# Point mutations in a nanobody designed against a UBP-type domain

The target was a UBP-type domain-containing protein from Bilateria.

Target sequence: MAEGSSGACGGGGVSTFLLVDNPEVETMHAVIPLEWCKHLESISPVPAAGISTSASCEECKDSHENWVCLHCYKVLCGRFVHEHMLLHGVSQEHYMVLSFSDLSVWCYACESYVHNDLLMDAKRAAHRDKFGEDIPNTN

Starting nanobody, numbered sequentially along the chain: EVQLVESGGGLVQTGDSLRLSCAASGSNVQYYSMAWFRQAPGKQRELVARVMMLGRLIYADFAKVRFTISRDTAKQTVYLQMSSLRPEDTAVYYCAVLDMLDAYWGQGTQVTVSS

A model of the two together, with the target as the first chain:
């Protein structure tokens, strides 16, 4: 469990939120994603083949914690396995990635979660593959 | 996996300068942001300054003028240069490596600023 940490992050639409476990606080702090970051401009359309959330890391074949790159759609493992997605992101400058664990989107460059309507096609495709049903519309 | 070694704290007088250092080691640590936080007695830990992965610097309002964060990428060491110190800067200063929602903390170094 992370020890009490907090942070502030200035600059264009970046939110700073750290999970704090403090006995004088009623609940753990919620993660608040950015509503926009400039790296949203670099995402690509979901491939016609869709997103396979059961795919293994393309480098090490591990299946435990994988992400998909929202620019080139490679599937690579996360920080708790071998960090192949981080290495891909920094080497190719592909900063937007979607988790197969909880379908959250992380931007490596902004070091924050991001939520925006532009991400919904990828989130729906991953959700449909993972759960067999579409994300409910919130019209 | 991430290890942090802080140094440079001590007892100083109002108006003095002090430089804190934090050496980080661990797999891929050069790709994580690093930060200084501080915690005064009875208060919550608060951000002082952060250097992000791509080099952008973030400062708390109280630190913008008097403190400078910098990073030596070859040594994976982050520094906090503190100038014009005031008694309210008295706190334990913690180095951190920030990994998404988690932080890896050093043991902290005490800074005490006397009147």

All structures and effects on binding were computed predictions, not measured results.

## Round 1: p.Asn28Val

The p.Asn28Val mutation was evaluated, and this binder was predicted to bind more weakly than the starting design, which remained the parent sequence. In the binder's CDR1, Asn28 had hydrogen-bonded to target Glu83. Valine's side chain cannot form that bond, which may explain the loss, although the variant could not be placed reliably on the target.

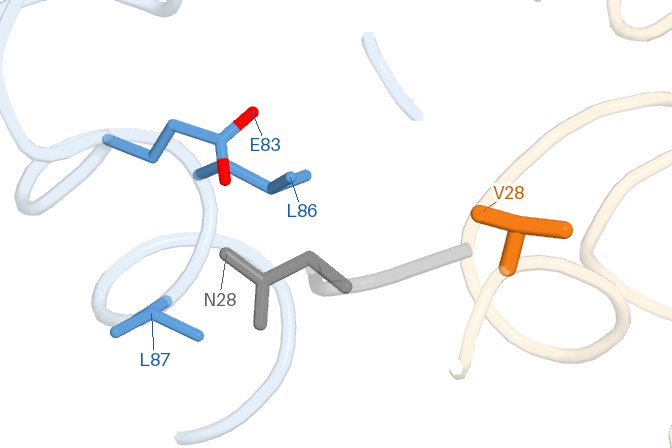
The p.Asn28Val variant overlaid on the parent pose, with the old side chain gray, the new one orange, and target Glu83, Leu86 and Leu87 blue. Each close-up shows one of several predicted models, with close polar atoms joined by dashes; some don't hold up in repeat predictions, and the text doesn't count them.

## Round 2: p.Met100Tyr

The p.Met100Tyr variant's predicted affinity was roughly maintained, and the parent sequence was kept. Like methionine, tyrosine at this CDR3 position lay against target Trp67, Arg79 and Trp106. The binder shifted, bringing its Leu101 against target Phe17. This largely aromatic patch apparently accommodated a ring without favoring it.

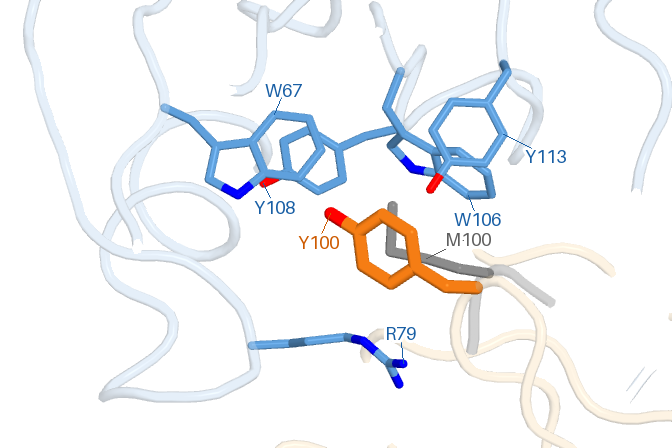
The p.Met100Tyr mutation beside target Trp67, Arg79, Trp106, Tyr108 and Tyr113.

## Round 3: p.Tyr31Arg

Bearing p.Tyr31Arg, the binder was predicted to bind far less strongly, and the mutation was dropped. Tyr31 in CDR1 had covered Leu86, Leu87 and Val90 on a target helix. No dependable pose emerged with arginine, whose charge probably suited this hydrophobic surface poorly.

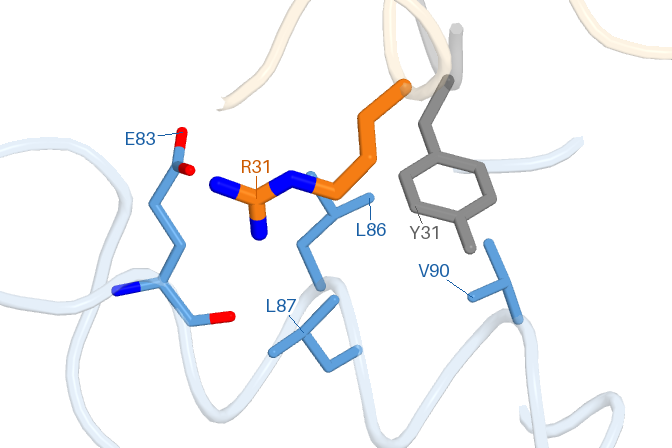
The p.Tyr31Arg variant overlaid on the parent pose, with target Glu83, Leu86, Leu87 and Val90.

## Round 4: p.Met100Ile

For p.Met100Ile, modelled binding worsened greatly, so methionine stayed. Binder Met100 had fitted against target Trp67, Arg79 and Trp106, whereas the variant's placement was uncertain. Since tyrosine had been tolerated, isoleucine's shorter reach or its branching near the backbone may have been at fault. Hydrophobicity alone did not seem sufficient.

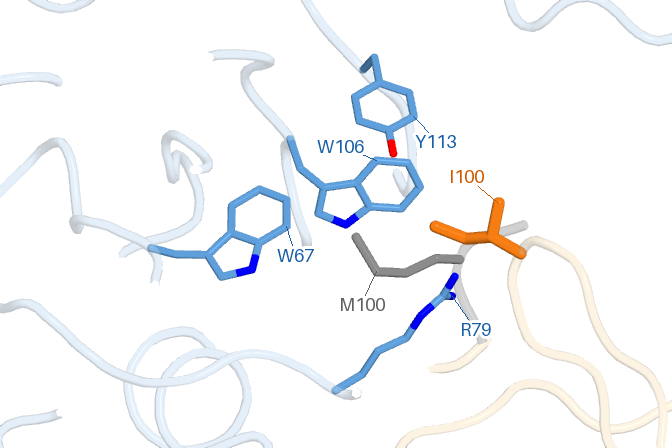
The p.Met100Ile mutation beside target Trp67, Arg79, Trp106 and Tyr113.

## Round 5: p.Arg50Pro

When p.Arg50Pro was evaluated, the binder was predicted to bind far more weakly than the parent sequence, which was retained. Arg50 in CDR2 had formed a salt bridge with target Glu111. Proline removed the positive charge and may also have distorted the backbone, but no reliable complex was available to show this.

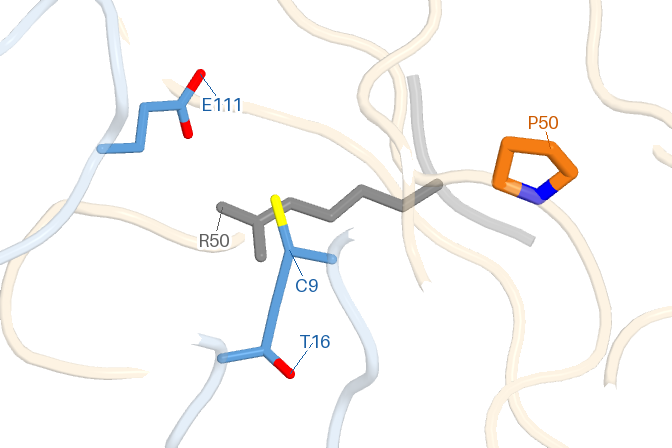
The p.Arg50Pro variant overlaid on the parent pose, with target Cys9, Thr16 and Glu111.

## Round 6: p.Arg50Phe

The p.Arg50Phe variant's computed affinity decreased sharply, and it was discarded. It too lacked a trustworthy pose. Phenylalanine does not constrain the backbone as proline does, so the simplest explanation for both results was loss of the salt bridge to target Glu111.

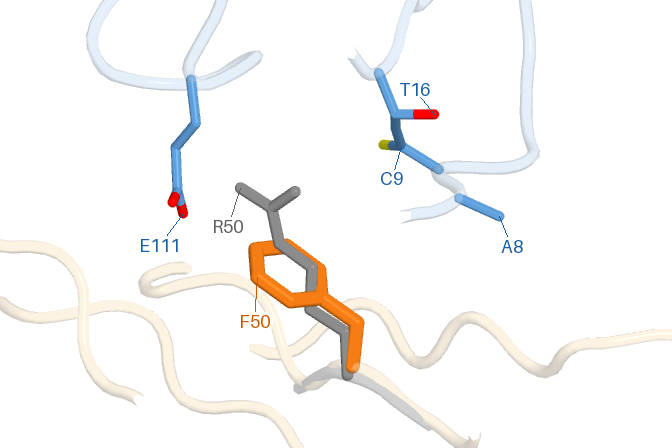
The p.Arg50Phe variant overlaid on the parent pose, with target Ala8, Cys9, Thr16 and Glu111.

## Round 7: p.Leu54Phe

With p.Leu54Phe, the binder was expected to bind less strongly, and leucine was kept. Leu54 in CDR2 had rested against target Tyr95 and Ala109. The larger, more rigid phenylalanine may have fitted poorly there, although its contacts could not be established.

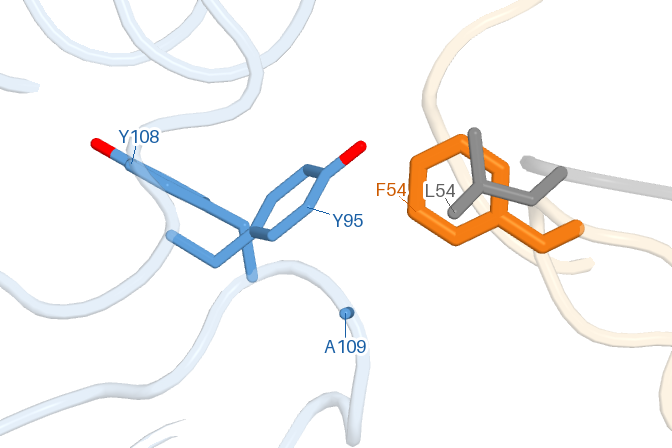
The p.Leu54Phe mutation beside target Tyr95, Tyr108 and Ala109.

## Round 8: p.Tyr32Ser

For p.Tyr32Ser, predicted binding held about level, and the parent sequence stood. Tyr32 in CDR1 had hydrogen-bonded to target Glu83, whereas serine made no consistent contact. In the shifted pose, binder Leu101 and Ala103 formed backbone-to-backbone hydrogen bonds with target Met28 and Glu26, respectively, and binder Asp102 hydrogen-bonded to target Thr27. These gains may have offset the loss.

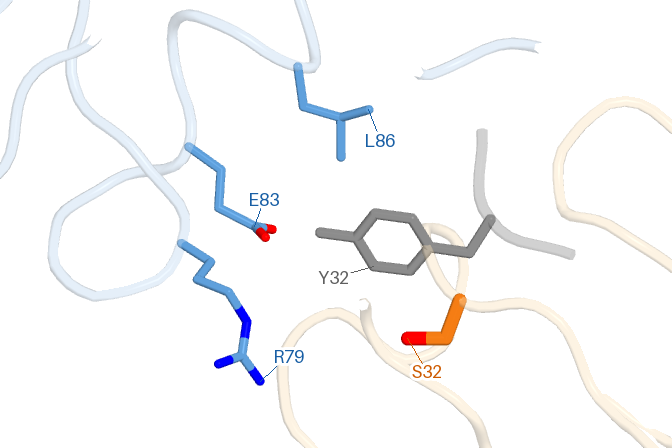
The p.Tyr32Ser mutation beside target Arg79, Glu83 and Leu86.

## Round 9: p.Ser33Val

The p.Ser33Val mutation was evaluated, gave far weaker predicted binding than the parent sequence, and was rejected. Ser33 in CDR1 had hydrogen-bonded to target Glu111. The variant had no well-defined pose, but valine presumably put nonpolar bulk beside the carboxylate where a small hydroxyl had fitted.

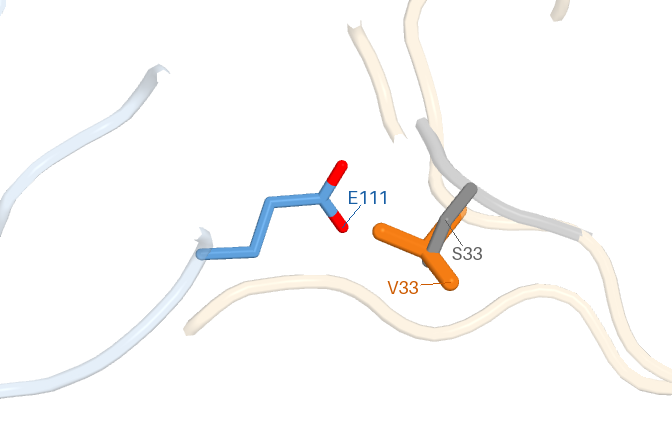
The p.Ser33Val variant overlaid on the parent pose, with target Glu111.

## Round 10: p.Asn28Tyr

The p.Asn28Tyr variant's modelled affinity was essentially maintained, and the mutation was not carried forward. The pose moved, and binder residue 28 exchanged its hydrogen bond to target Glu83 for packing against Glu83 and Leu87. The bond thus seemed replaceable by a side chain that, perhaps unlike valine, could reach the helix.

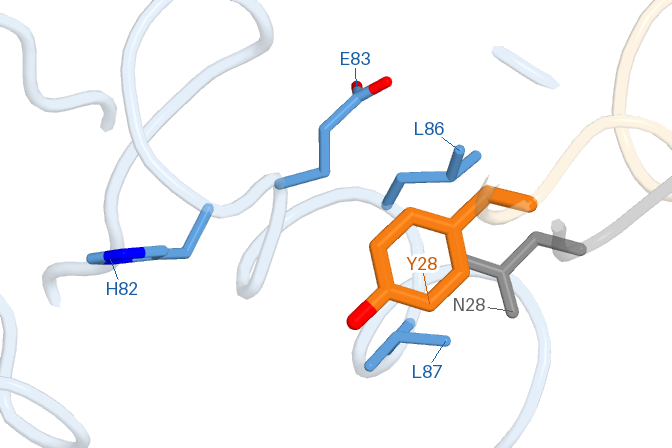
The p.Asn28Tyr mutation beside target His82, Glu83, Leu86 and Leu87.

## Round 11: p.Tyr31His

Bearing p.Tyr31His, the binder was predicted to bind with about the same strength, leaving the parent sequence in place. Histidine kept tyrosine's contacts with target Leu86 and Val90 but not Leu87, while a shift brought binder Leu98 against target Phe17. Set beside the arginine result, this suggested a preference for a largely neutral ring.

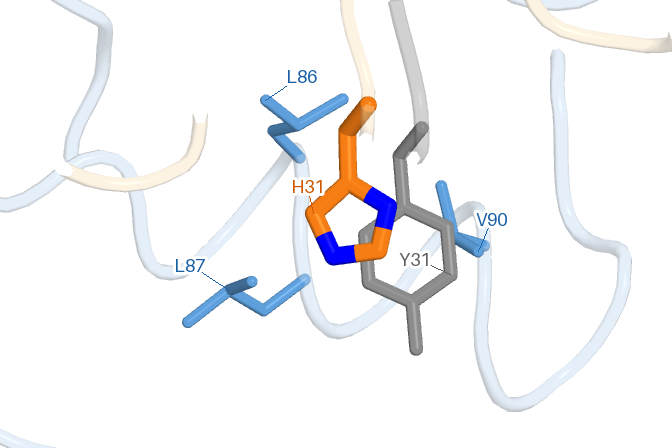
The p.Tyr31His mutation beside target Leu86, Leu87 and Val90.

## Round 12: p.Asn28Phe

For p.Asn28Phe, predicted binding improved, and the variant became the parent sequence. In place of asparagine's hydrogen bond, the ring lay against target Glu83 and Leu87. The pose adjusted, adding a backbone hydrogen bond between binder Asp99 and target Arg79. Tyrosine had touched the same residues without benefit, so the ring's contacts did not explain the difference. Tyrosine's hydroxyl may have been costly to bury.

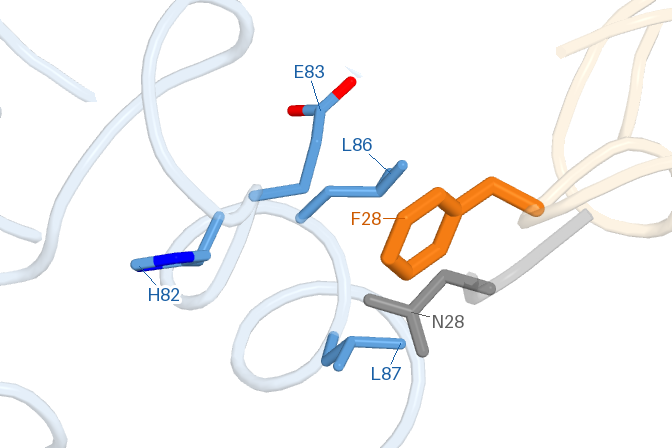
The p.Asn28Phe mutation beside target His82, Glu83, Leu86 and Leu87.

## Round 13: p.Asp99Gln

The p.Asp99Gln mutation was evaluated, and this binder was predicted to bind more strongly than the parent sequence, which it replaced. Asp99 in CDR3 had made a salt bridge and a backbone hydrogen bond with target Arg79, but sat near the like charge of target Glu83. Neutral glutamine instead leaned on Arg79 and hydrogen-bonded to Glu83, and in the altered pose binder Leu101 reached target Ala30. Turning repulsion into a hydrogen bond plausibly outweighed losing the salt bridge.

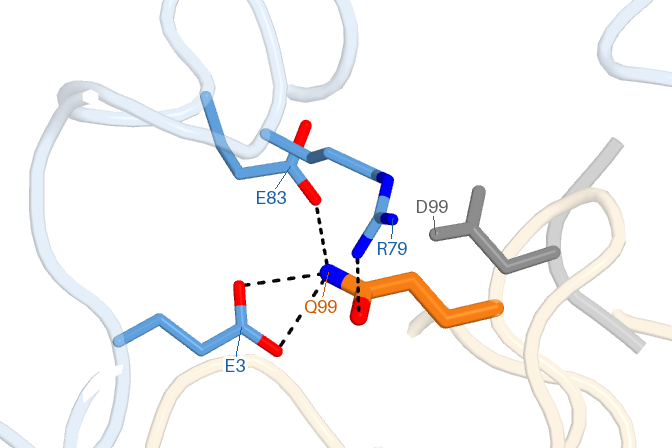
The p.Asp99Gln mutation beside target Glu3, Arg79 and Glu83.

## Round 14: p.Leu101Gly

The p.Leu101Gly variant's predicted affinity increased, and it became the parent sequence. Leu101 in CDR3 had contacted target Met28, Ala30 and Tyr113, whereas glycine only grazed target Val31 and Trp106.

As the binder resettled, its Phe28 reached target Leu86, its Ser33 gained a backbone hydrogen bond to target Glu111, and its Tyr104 hydrogen-bonded to target Arg79. Binder Met53 lost contact with target Tyr108, and binder Gln99 lost its bond to target Glu83. Less bulk or a more flexible loop may have allowed a better overall fit.

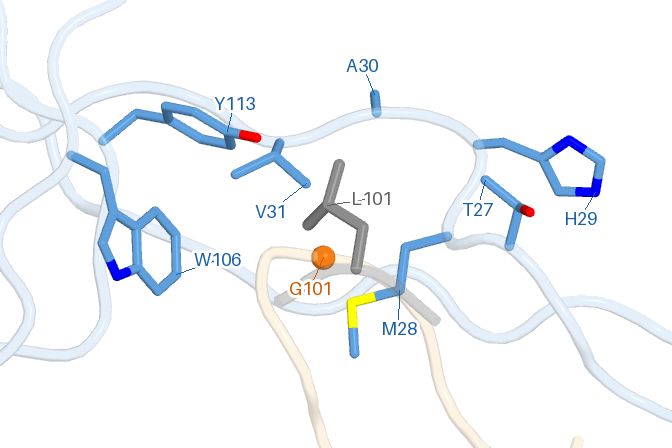
The p.Leu101Gly mutation beside target Thr27, Met28, His29, Ala30, Val31, Trp106 and Tyr113.

## Round 15: p.Gln99Asp

Carrying p.Gln99Asp, the binder was predicted to bind far less strongly, so glutamine was retained. Where glutamine had rested against target Arg79, aspartate restored the salt bridge but again placed a negative charge near target Glu83. The pose changed: binder Phe28 left target Leu86, binder Leu98 left target Phe17, and binder Tyr104 lost its bond to Arg79. Because the parent sequence already lacked glutamine's hydrogen bond to Glu83, avoiding repulsion seemed the likelier source of glutamine's advantage.

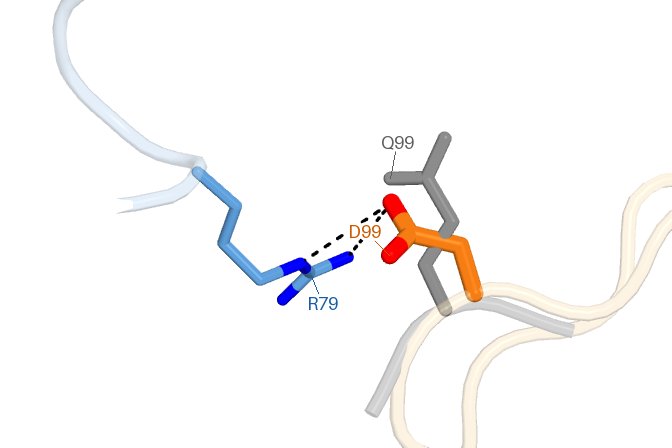
The p.Gln99Asp mutation beside target Arg79.

## Final design

The best design carried p.Asn28Phe/p.Asp99Gln/p.Leu101Gly. Its predicted binding was far better than that of the starting nanobody, and its interface was modelled with moderate confidence.

Final sequence: EVQLVESGGGLVQTGDSLRLSCAASGSFVQYYSMAWFRQAPGKQRELVARVMMLGRLIYADFAKVRFTISRDTAKQTVYLQMSSLRPEDTAVYYCAVLQMGDAYWGQGTQVTVSS

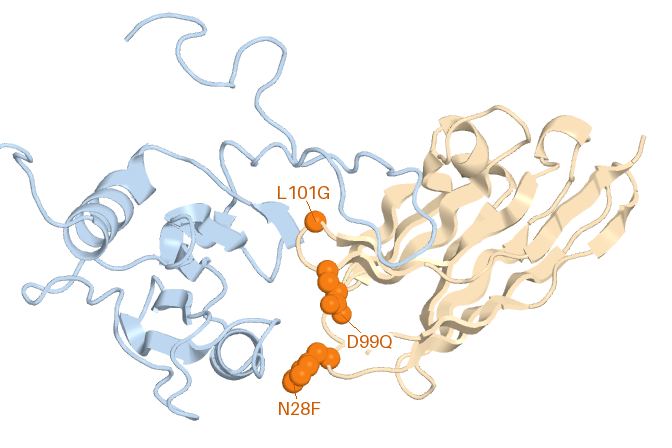
The whole final complex, with the target pale blue, the binder pale orange, and the side chains that differ from the start as orange spheres.

## What the predictions favored

Along the target helix bearing Leu86, Leu87 and Val90, the predictions favored rings: phenylalanine at binder position 28 and tyrosine or histidine at 31. Around target Glu111, they favored the positive charge of binder Arg50 and the small hydroxyl of Ser33. Binder Met52 and Met53 also engaged this region but were not varied, and leucine was preferred to phenylalanine at 54.

In CDR3, binder position 100 suited a long or aromatic side chain, methionine or tyrosine, against target Trp67, Arg79 and Trp106. Neutral glutamine was favored at 99 and, with Phe28 and Gln99 present, glycine at 101.

The predictions argued most strongly against removing the binder's polar partners for target Glu111, and against arginine at binder position 31 or isoleucine at 100. Valine at 28 was also disfavored. So was aspartate at 99, whose salt bridge to target Arg79 came with a like charge close by.